# Side-chain replacements in a minibinder against a bacterial HNH endonuclease

The target was a bacterial HNH endonuclease.

Target sequence: MKLTKEQRNTLHQKYNGKCAYCGCDLPKKWHADHIEPIVRNWMDGTCEKPENENFENLNPACPSCNIQKNSYSLEQFRENIKEFVGSLNKYSTQYKFAKKYGLIEETEIEVKFYFEKL

Starting minibinder: GDLPDYDIESMSLDEFNRIRRRAIRELIRESGKSFSPAEIEEMANVFRIFFLDGGAEAEAVVRRHFVQ

A model of the two together, with the target as the first chain:
């Protein structure tokens, strides 16, 4: 959806100028992320849930969090972040080597987003 | 494809998905292999995760583990 300048300023300040998810300072080209996705199929770009296109369903996000959340729900995004360690174990020889020598300790903590800690 | 160094700070979600879609299709064609829907989904997920390090890195990781 298109946001008015006033709506965009309101969204930018929703978490005091910080990304809702990681808590970093929002860069100038931050994004309005759909909390509940409109479910764009990444293969063909179709929109499956247009009813989620409303201002109340938006969070301010840095580009990295926006790309990583993609068309996922909040809970799927949380689960996907846990999978980053799995991906490093599968696809990063450097990570595995560092872990082999005891330089990395993996944890089982629950992923908490910045907005959940406030 | 040959993915440039994209400025992630300026990239929209729609732009990312167009880039990913093209990259995965080209890698599949380049391989000459058939991939199951589950394998394609894993390639897409690996591309997304490693895109944090840039498009060239994401492409290289997918090529290394799925194409070669």

All structures and effects on binding described here were computed from models, and none was measured.

## Helix 1 and the preceding loop

The first variant combined F16→R in binder helix 1 with H65→R in helix 3. F16 had rested against target I67, and H65 against target Y91. Predicted affinity decreased sharply, and no reliable bound arrangement emerged. Charged side chains probably suited these largely nonpolar contacts poorly, although the two effects could not be separated.

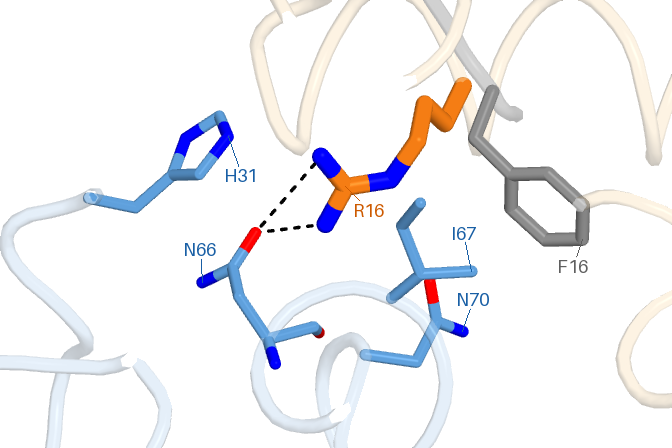
F16→R near target H31, N66, I67 and N70, with the old side chain in gray, the new one in orange and target residues in blue. The close-ups each come from a single predicted structure, whose polar contacts are dashed; the text follows the consensus of the predictions, so the two can differ.

N17→K and R22→E both lay in helix 1, where N17 had hydrogen-bonded to target N70 and R22 had no stable partner. This variant scored above the starting design and became the baseline. K17 bonded to target N41 and S71, while E22 remained unengaged. Binder R48 gained contacts with target N70 and the target Q68 backbone, and binder L13 left target N70. Lysine's longer reach may have helped, but a contribution from the charge reversal at position 22 was not excluded.

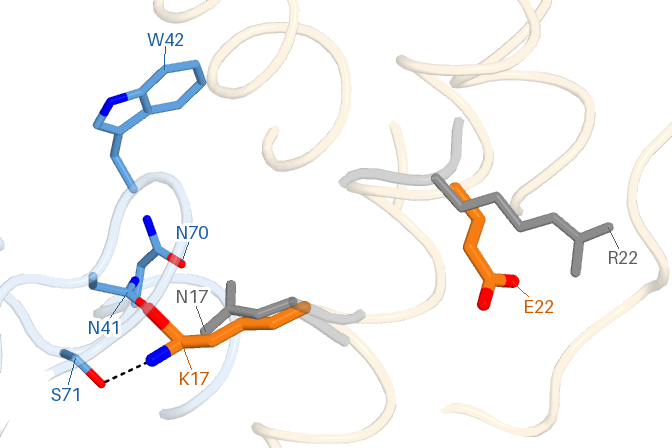
N17→K and R22→E, with target N41, W42, N70 and S71.

The loop replacements I8→G and M11→L were tested with L13→W and K17→T. I8 had grazed target P63, S64 and I67; M11 and L13 had lain against target I67, with M11 also making a backbone hydrogen bond to target H31; and K17 had bonded to target N41 and S71. The modelled interface deteriorated severely. The binder shifted, W13 settled against target R40 and N70, and the bonds from positions 11 and 17 disappeared. The bulky indole may have displaced a segment that the other replacements had loosened.

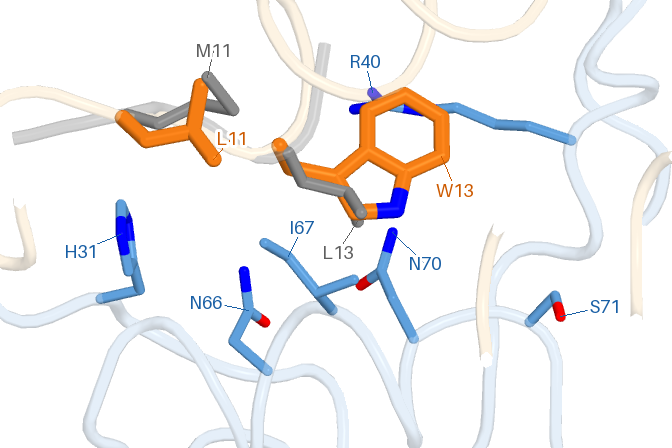
L13→W and M11→L, with target H31, R40, I67 and N70.

## Helix 2 and accompanying sites

In helix 2, V46→L altered a contact with target Y91, and L52→E one with target Q68 and F84. The variant scored far below the baseline. L46 still met target Y91, but E52 turned to hydrogen-bond with target S64. The new bond may not have repaid the cost of lost packing and a partly buried carboxylate.

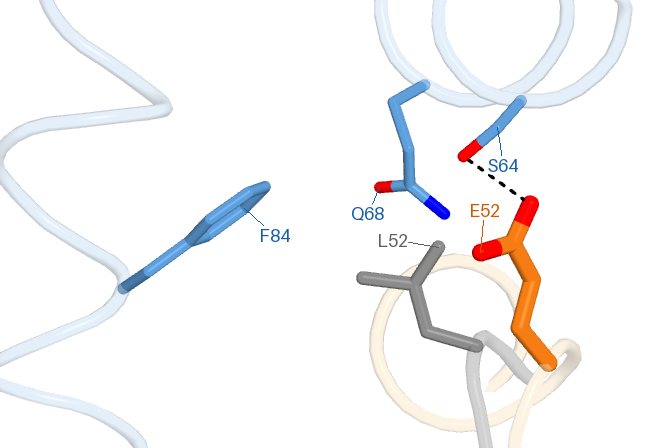
L52→E, with target S64, Q68 and F84.

The same leucine was changed by L52→F, alongside A44→E at a helix 2 position without a persistent contact. By the model, this design was much less likely to bind. E44 found no partner, and F52 left target Q68 and F84 for target S64, which binder I8 also met. Hydrophobicity alone may therefore have been insufficient at position 52, though the added charge could also have mattered.

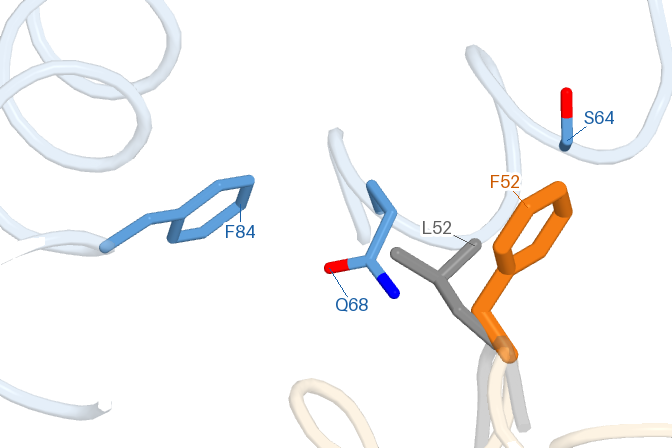
L52→F beside target S64, Q68 and F84.

Another variant carried E9→V, F16→R, L52→R and H65→I. Loop residue E9 had brushed target P27, K29, P63 and S64, while the others had met target I67 (F16), Q68 and F84 (L52), and Y91 (H65). It underperformed heavily in silico and could not be placed on the target with confidence. Arginines at two hydrophobic contact sites were a plausible cause.

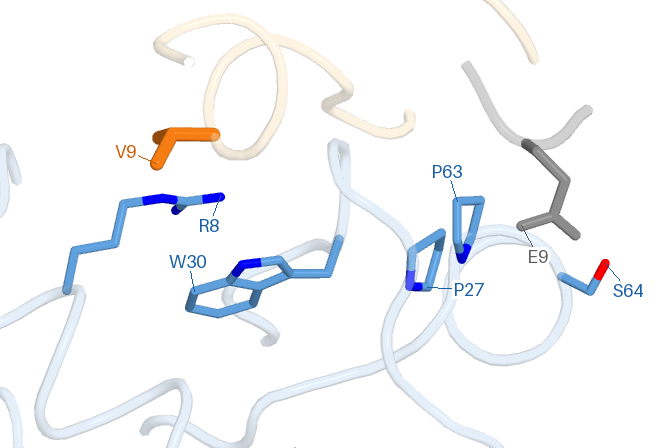
E9→V overlaid on the earlier design's pose, with target R8, P27, W30, P63 and S64.

R20→Q replaced a helix 1 residue hydrogen-bonded to target N70, and L52→M again changed the partner of target Q68 and F84. Predicted affinity decreased. Q20 and binder I24 leaned on target W42, M52 moved to target S64 and I67, and binder I49 lost target S87. The decline was milder than in the preceding L52 variants, perhaps because methionine resembles leucine, and may have owed something to the missing arginine bond.

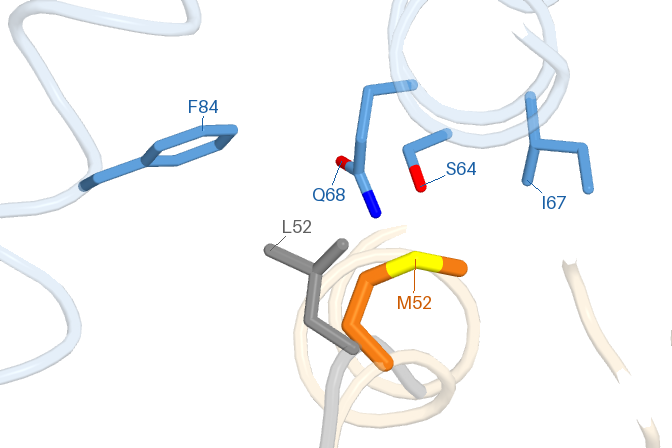
L52→M, with target S64, I67, Q68 and F84.

E9→D and K17→Q were combined with I49→M and L52→P. E9 had made only glancing contacts, K17 had bonded to target N41 and S71, and I49 and L52 had together covered target Q68, F84 and S87. The design fell far below the baseline in the model, with no dependable binding mode. Proline lacks the amide hydrogen needed for helical bonding and may have distorted helix 2, but its effect was not isolated.

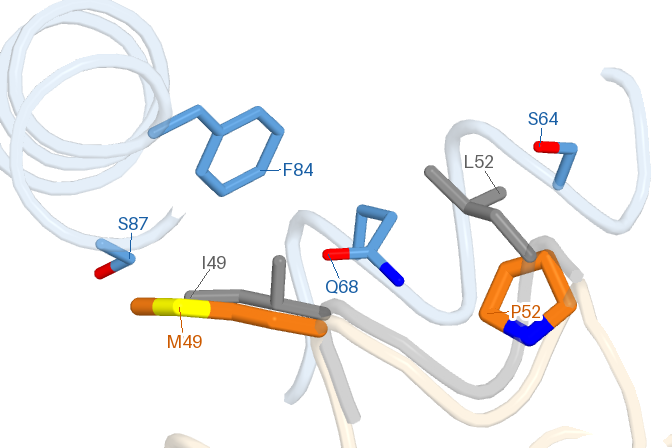
I49→M and L52→P, with target S64, Q68, F84 and S87.

## Contacts around target I67 and Q68

F16→N, K17→S, R48→M and F66→R spanned all three helices. F16 had touched target I67, K17 target N41 and S71, and F66, lightly, target Y91. R48 had hydrogen-bonded to target Q68 and lain along target N70. Predicted affinity dropped steeply, and the model settled on no convincing complex. Removing aromatic packing and long hydrogen-bond donors together probably left too little to orient the binder.

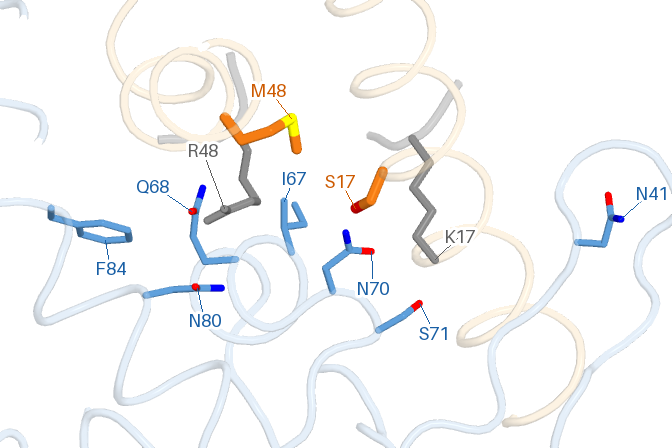
R48→M and K17→S, with target N41, Q68, N70 and S71.

M11→V and F16→Y changed two neighbors of target I67, of which M11 also bonded through its backbone to target H31. The modelled interface deteriorated markedly. Both new residues still met target I67, but the bond to target H31 vanished, as did those from binder R20 to target N70 and from binder R48 to the target Q68 backbone. A β-branched side chain or an added hydroxyl may have been enough to disturb the surrounding geometry.

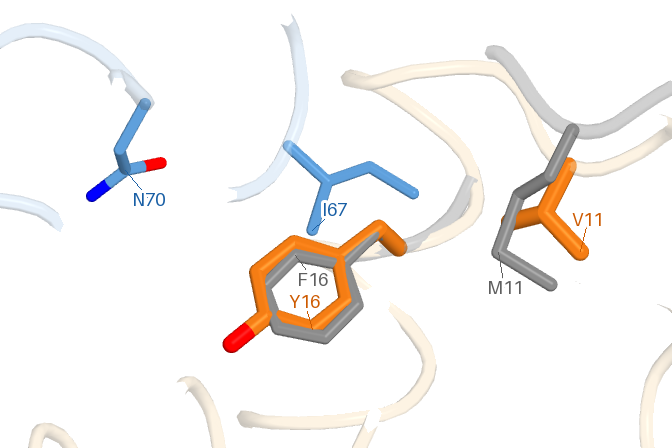
M11→V and F16→Y beside target I67 and N70.

## Helix 3

E59→V and A60→R affected helix 3 positions that had no lasting contact with the target. The variant outperformed the baseline in silico, and both replacements were carried forward. Neither new residue engaged the target, so the contacts did not explain the gain.

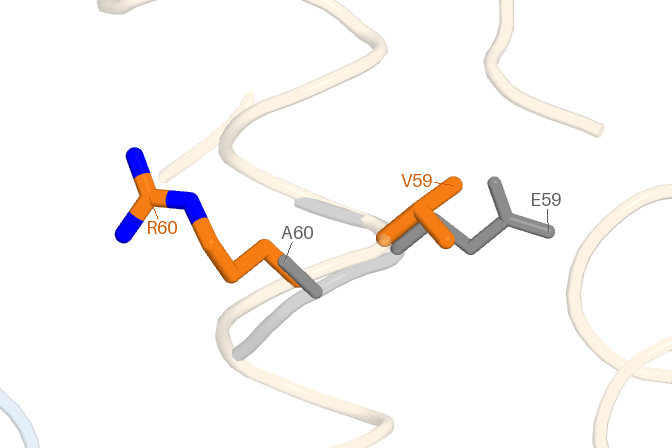
E59→V and A60→R, with no target residue near enough to draw.

## The loop and the helical contact faces

E9→D and S10→D in the loop accompanied E41→R and I49→F in helix 2. In the current baseline, E9 had bonded to target S64, S10 had skimmed target K29, E41 had skimmed target W42 and Y72, and I49 had sat against target F84 and S87. Predicted affinity increased, making this the new baseline. F49 kept isoleucine's partners and also reached target L88. D9 met target P27, D10 met target K29, and R41 had no regular partner. Binder I8 and K17 gained packing against target P63 and N70, respectively. Broader nonpolar coverage and an acid beside a lysine were both plausible contributors.

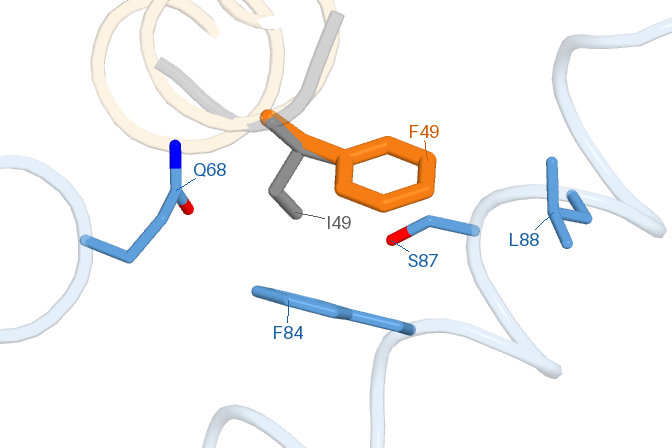
I49→F, with target Q68, F84, S87 and L88.

D9→E, D10→T, F16→I and K17→R came next, at positions that had contacted target P27, K29, I67, and N70 with S71, respectively. This combination was far less likely to bind, by the model. E9 added target P63, I16 retained target I67, and R17 bonded to target N70 and S71. However, T10 scarcely reached target K29, and binder I8 and M11 lost their packing on target P63 and I67. A less well seated loop may have outweighed the additions.

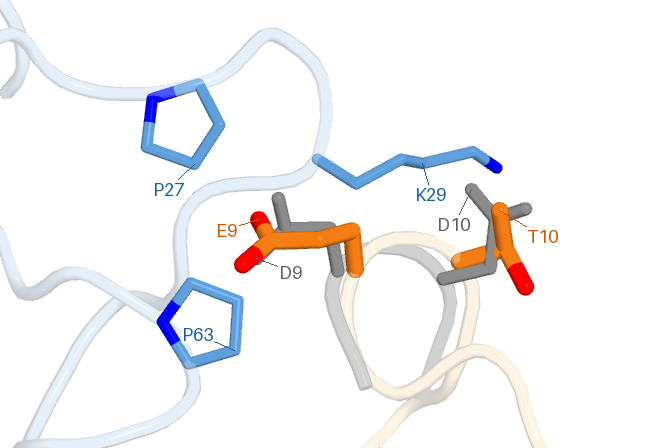
D9→E and D10→T, with target P27, K29 and P63.

L13→V shortened a side chain lying on target I67, while H65→W enlarged one lying on target Y91. The pair greatly underperformed in silico. V13 touched target N66 and I67, and W65 added a bond to the target Y91 backbone, but binder R20 lost its bond to target N70. That loss, or valine's lower helix propensity, might have contributed.

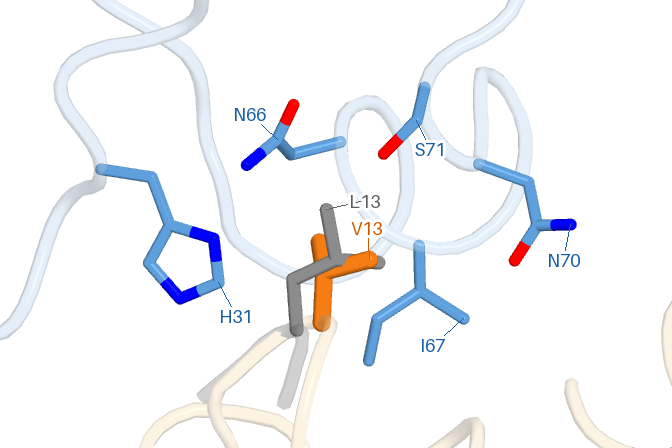
L13→V, with target H31, N66, I67, N70 and S71.

D9→P changed the loop contact with target P27, and R48→V the helix 2 contact with target Q68 and N70. A large decrease in predicted affinity followed. P9 only brushed target K29 and P63. V48 kept its backbone bond and packing with target Q68, but lost the other bonds and no longer reached target N70. Arginine's length and donor groups were probably important, although proline could also have strained the loop.

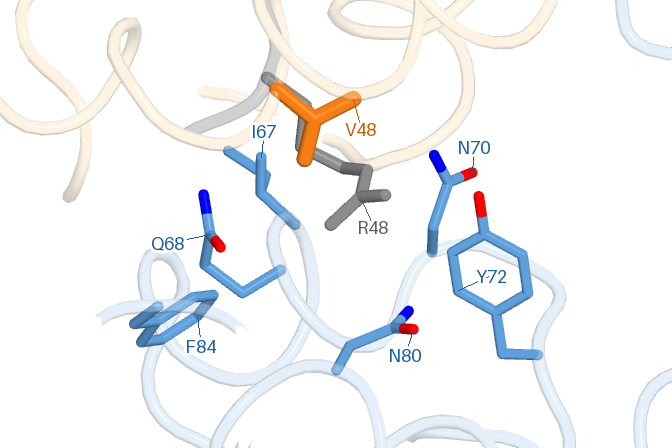
R48→V, with target I67, Q68, N70 and Y72.

I8→Y was paired with L13→M; I8 had nestled against target P63 and S64, and L13 against target I67. The variant scored well below the baseline. Y8 exchanged target P63 for I67, M13 added target N66, and binder K17 lost target N70. The longer side chains may have crowded the region around target I67.

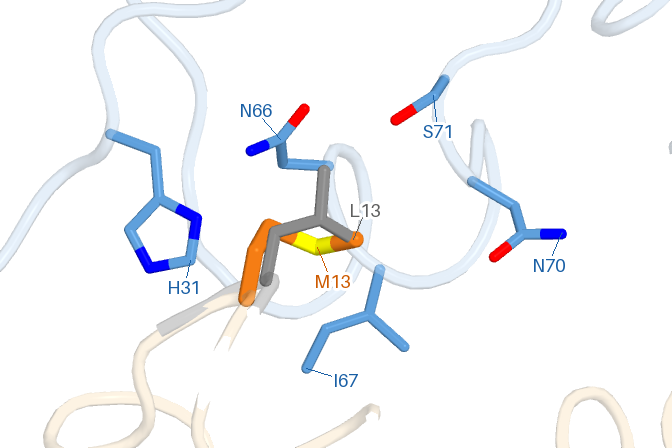
L13→M near target H31, N66, I67, N70 and S71.

N45→Y and F50→W enlarged two helix 2 residues, the first in faint contact with target Y72 and the second resting on target Y91. The modelled interface deteriorated substantially. Y45 merely grazed target N80, E83, F84 and S87, whereas W50 spread across target L88, Y91 and S92. These contacts offered no clear explanation for the loss.

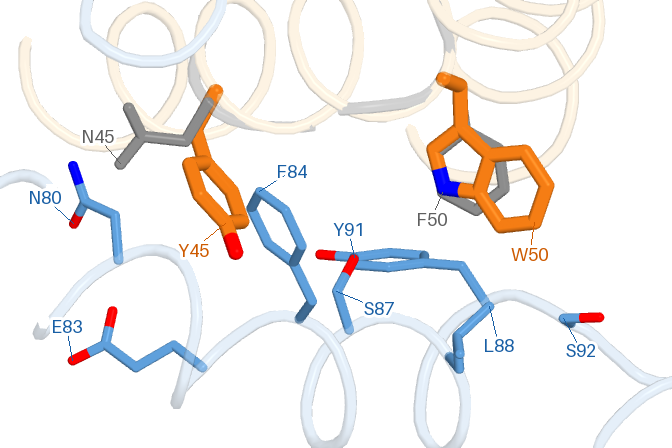
F50→W and N45→Y, with target N80, E83, F84, S87, L88, Y91 and S92.

D10→S and M11→S replaced loop residues that had engaged target K29 (D10) and target H31 and I67 (M11). By the model, binding became much less likely. Neither serine held a contact, binder I8 lost target P63, and binder K17 and R20 lost target N70. The small polar residues apparently released the loop, with effects extending into helix 1.

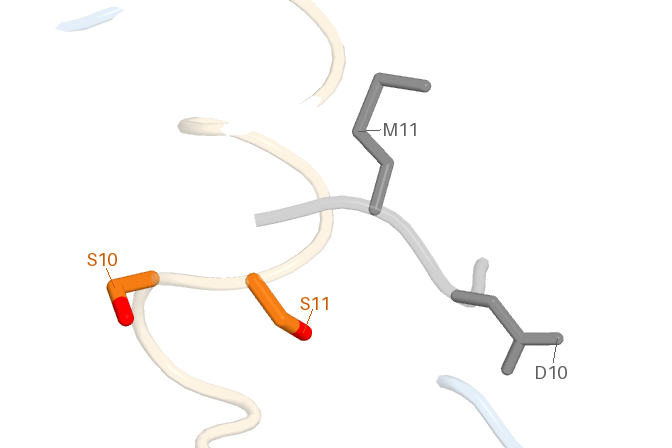
M11→S and D10→S, with the old binder overlaid on the new pose and no target residue close enough to draw.

## The interface as a whole

Best design: GDLPDYDIDDMSLDEFKRIRREAIRELIRESGKSFSPAEIREMANVFRFFFLDGGAEAVRVVRRHFVQ

This design retained E9→D, S10→D, N17→K, R22→E, E41→R, I49→F, E59→V and A60→R. It scored far above the starting minibinder, and its interface was predicted with confidence.

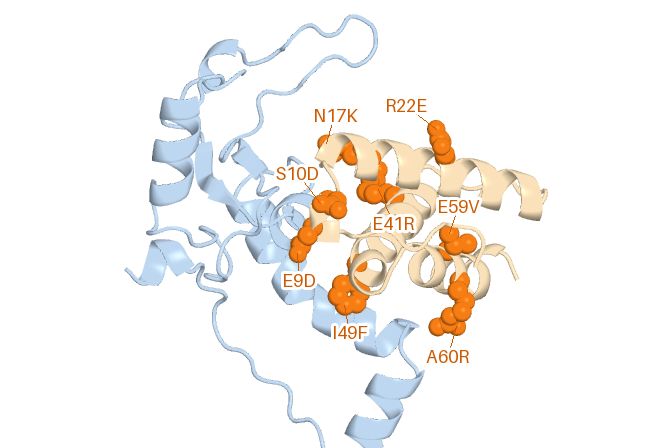
The final complex, with the target in pale blue, the binder in pale orange and side chains that differ from the start as orange spheres.

Because replacements were always tested in groups, preferences at single positions remained inferences. The predictions favored hydrophobic coverage of two target regions. Binder I8 lay on target P63 and S64, next to binder M11, L13 and F16 around target I67. In the second region, binder F49 covered target F84, S87 and L88, while binder V46, F50, H65 and F66 surrounded target Y91. Leucine at binder position 52, against target Q68, was never improved upon.

Among polar contacts, the predictions favored long, basic donors at binder K17, R20 and R48 for target Q68, N70 and S71, and aspartates at binder positions 9 and 10 beside target P27 and K29. Hydrogen bonds from binder E42 to target Y91 and from the binder M11 backbone to target H31 completed the interface.

The predictions disfavored variants that replaced binder M11, L13, F16, R48 or L52, even conservatively. They also argued against charges at hydrophobic contacts, proline within helix 2, and tryptophan at binder positions 13, 50 or 65. Overall, they favored extending contact with the target while keeping the established packing and the hydrogen bonds to target Q68 and N70 intact.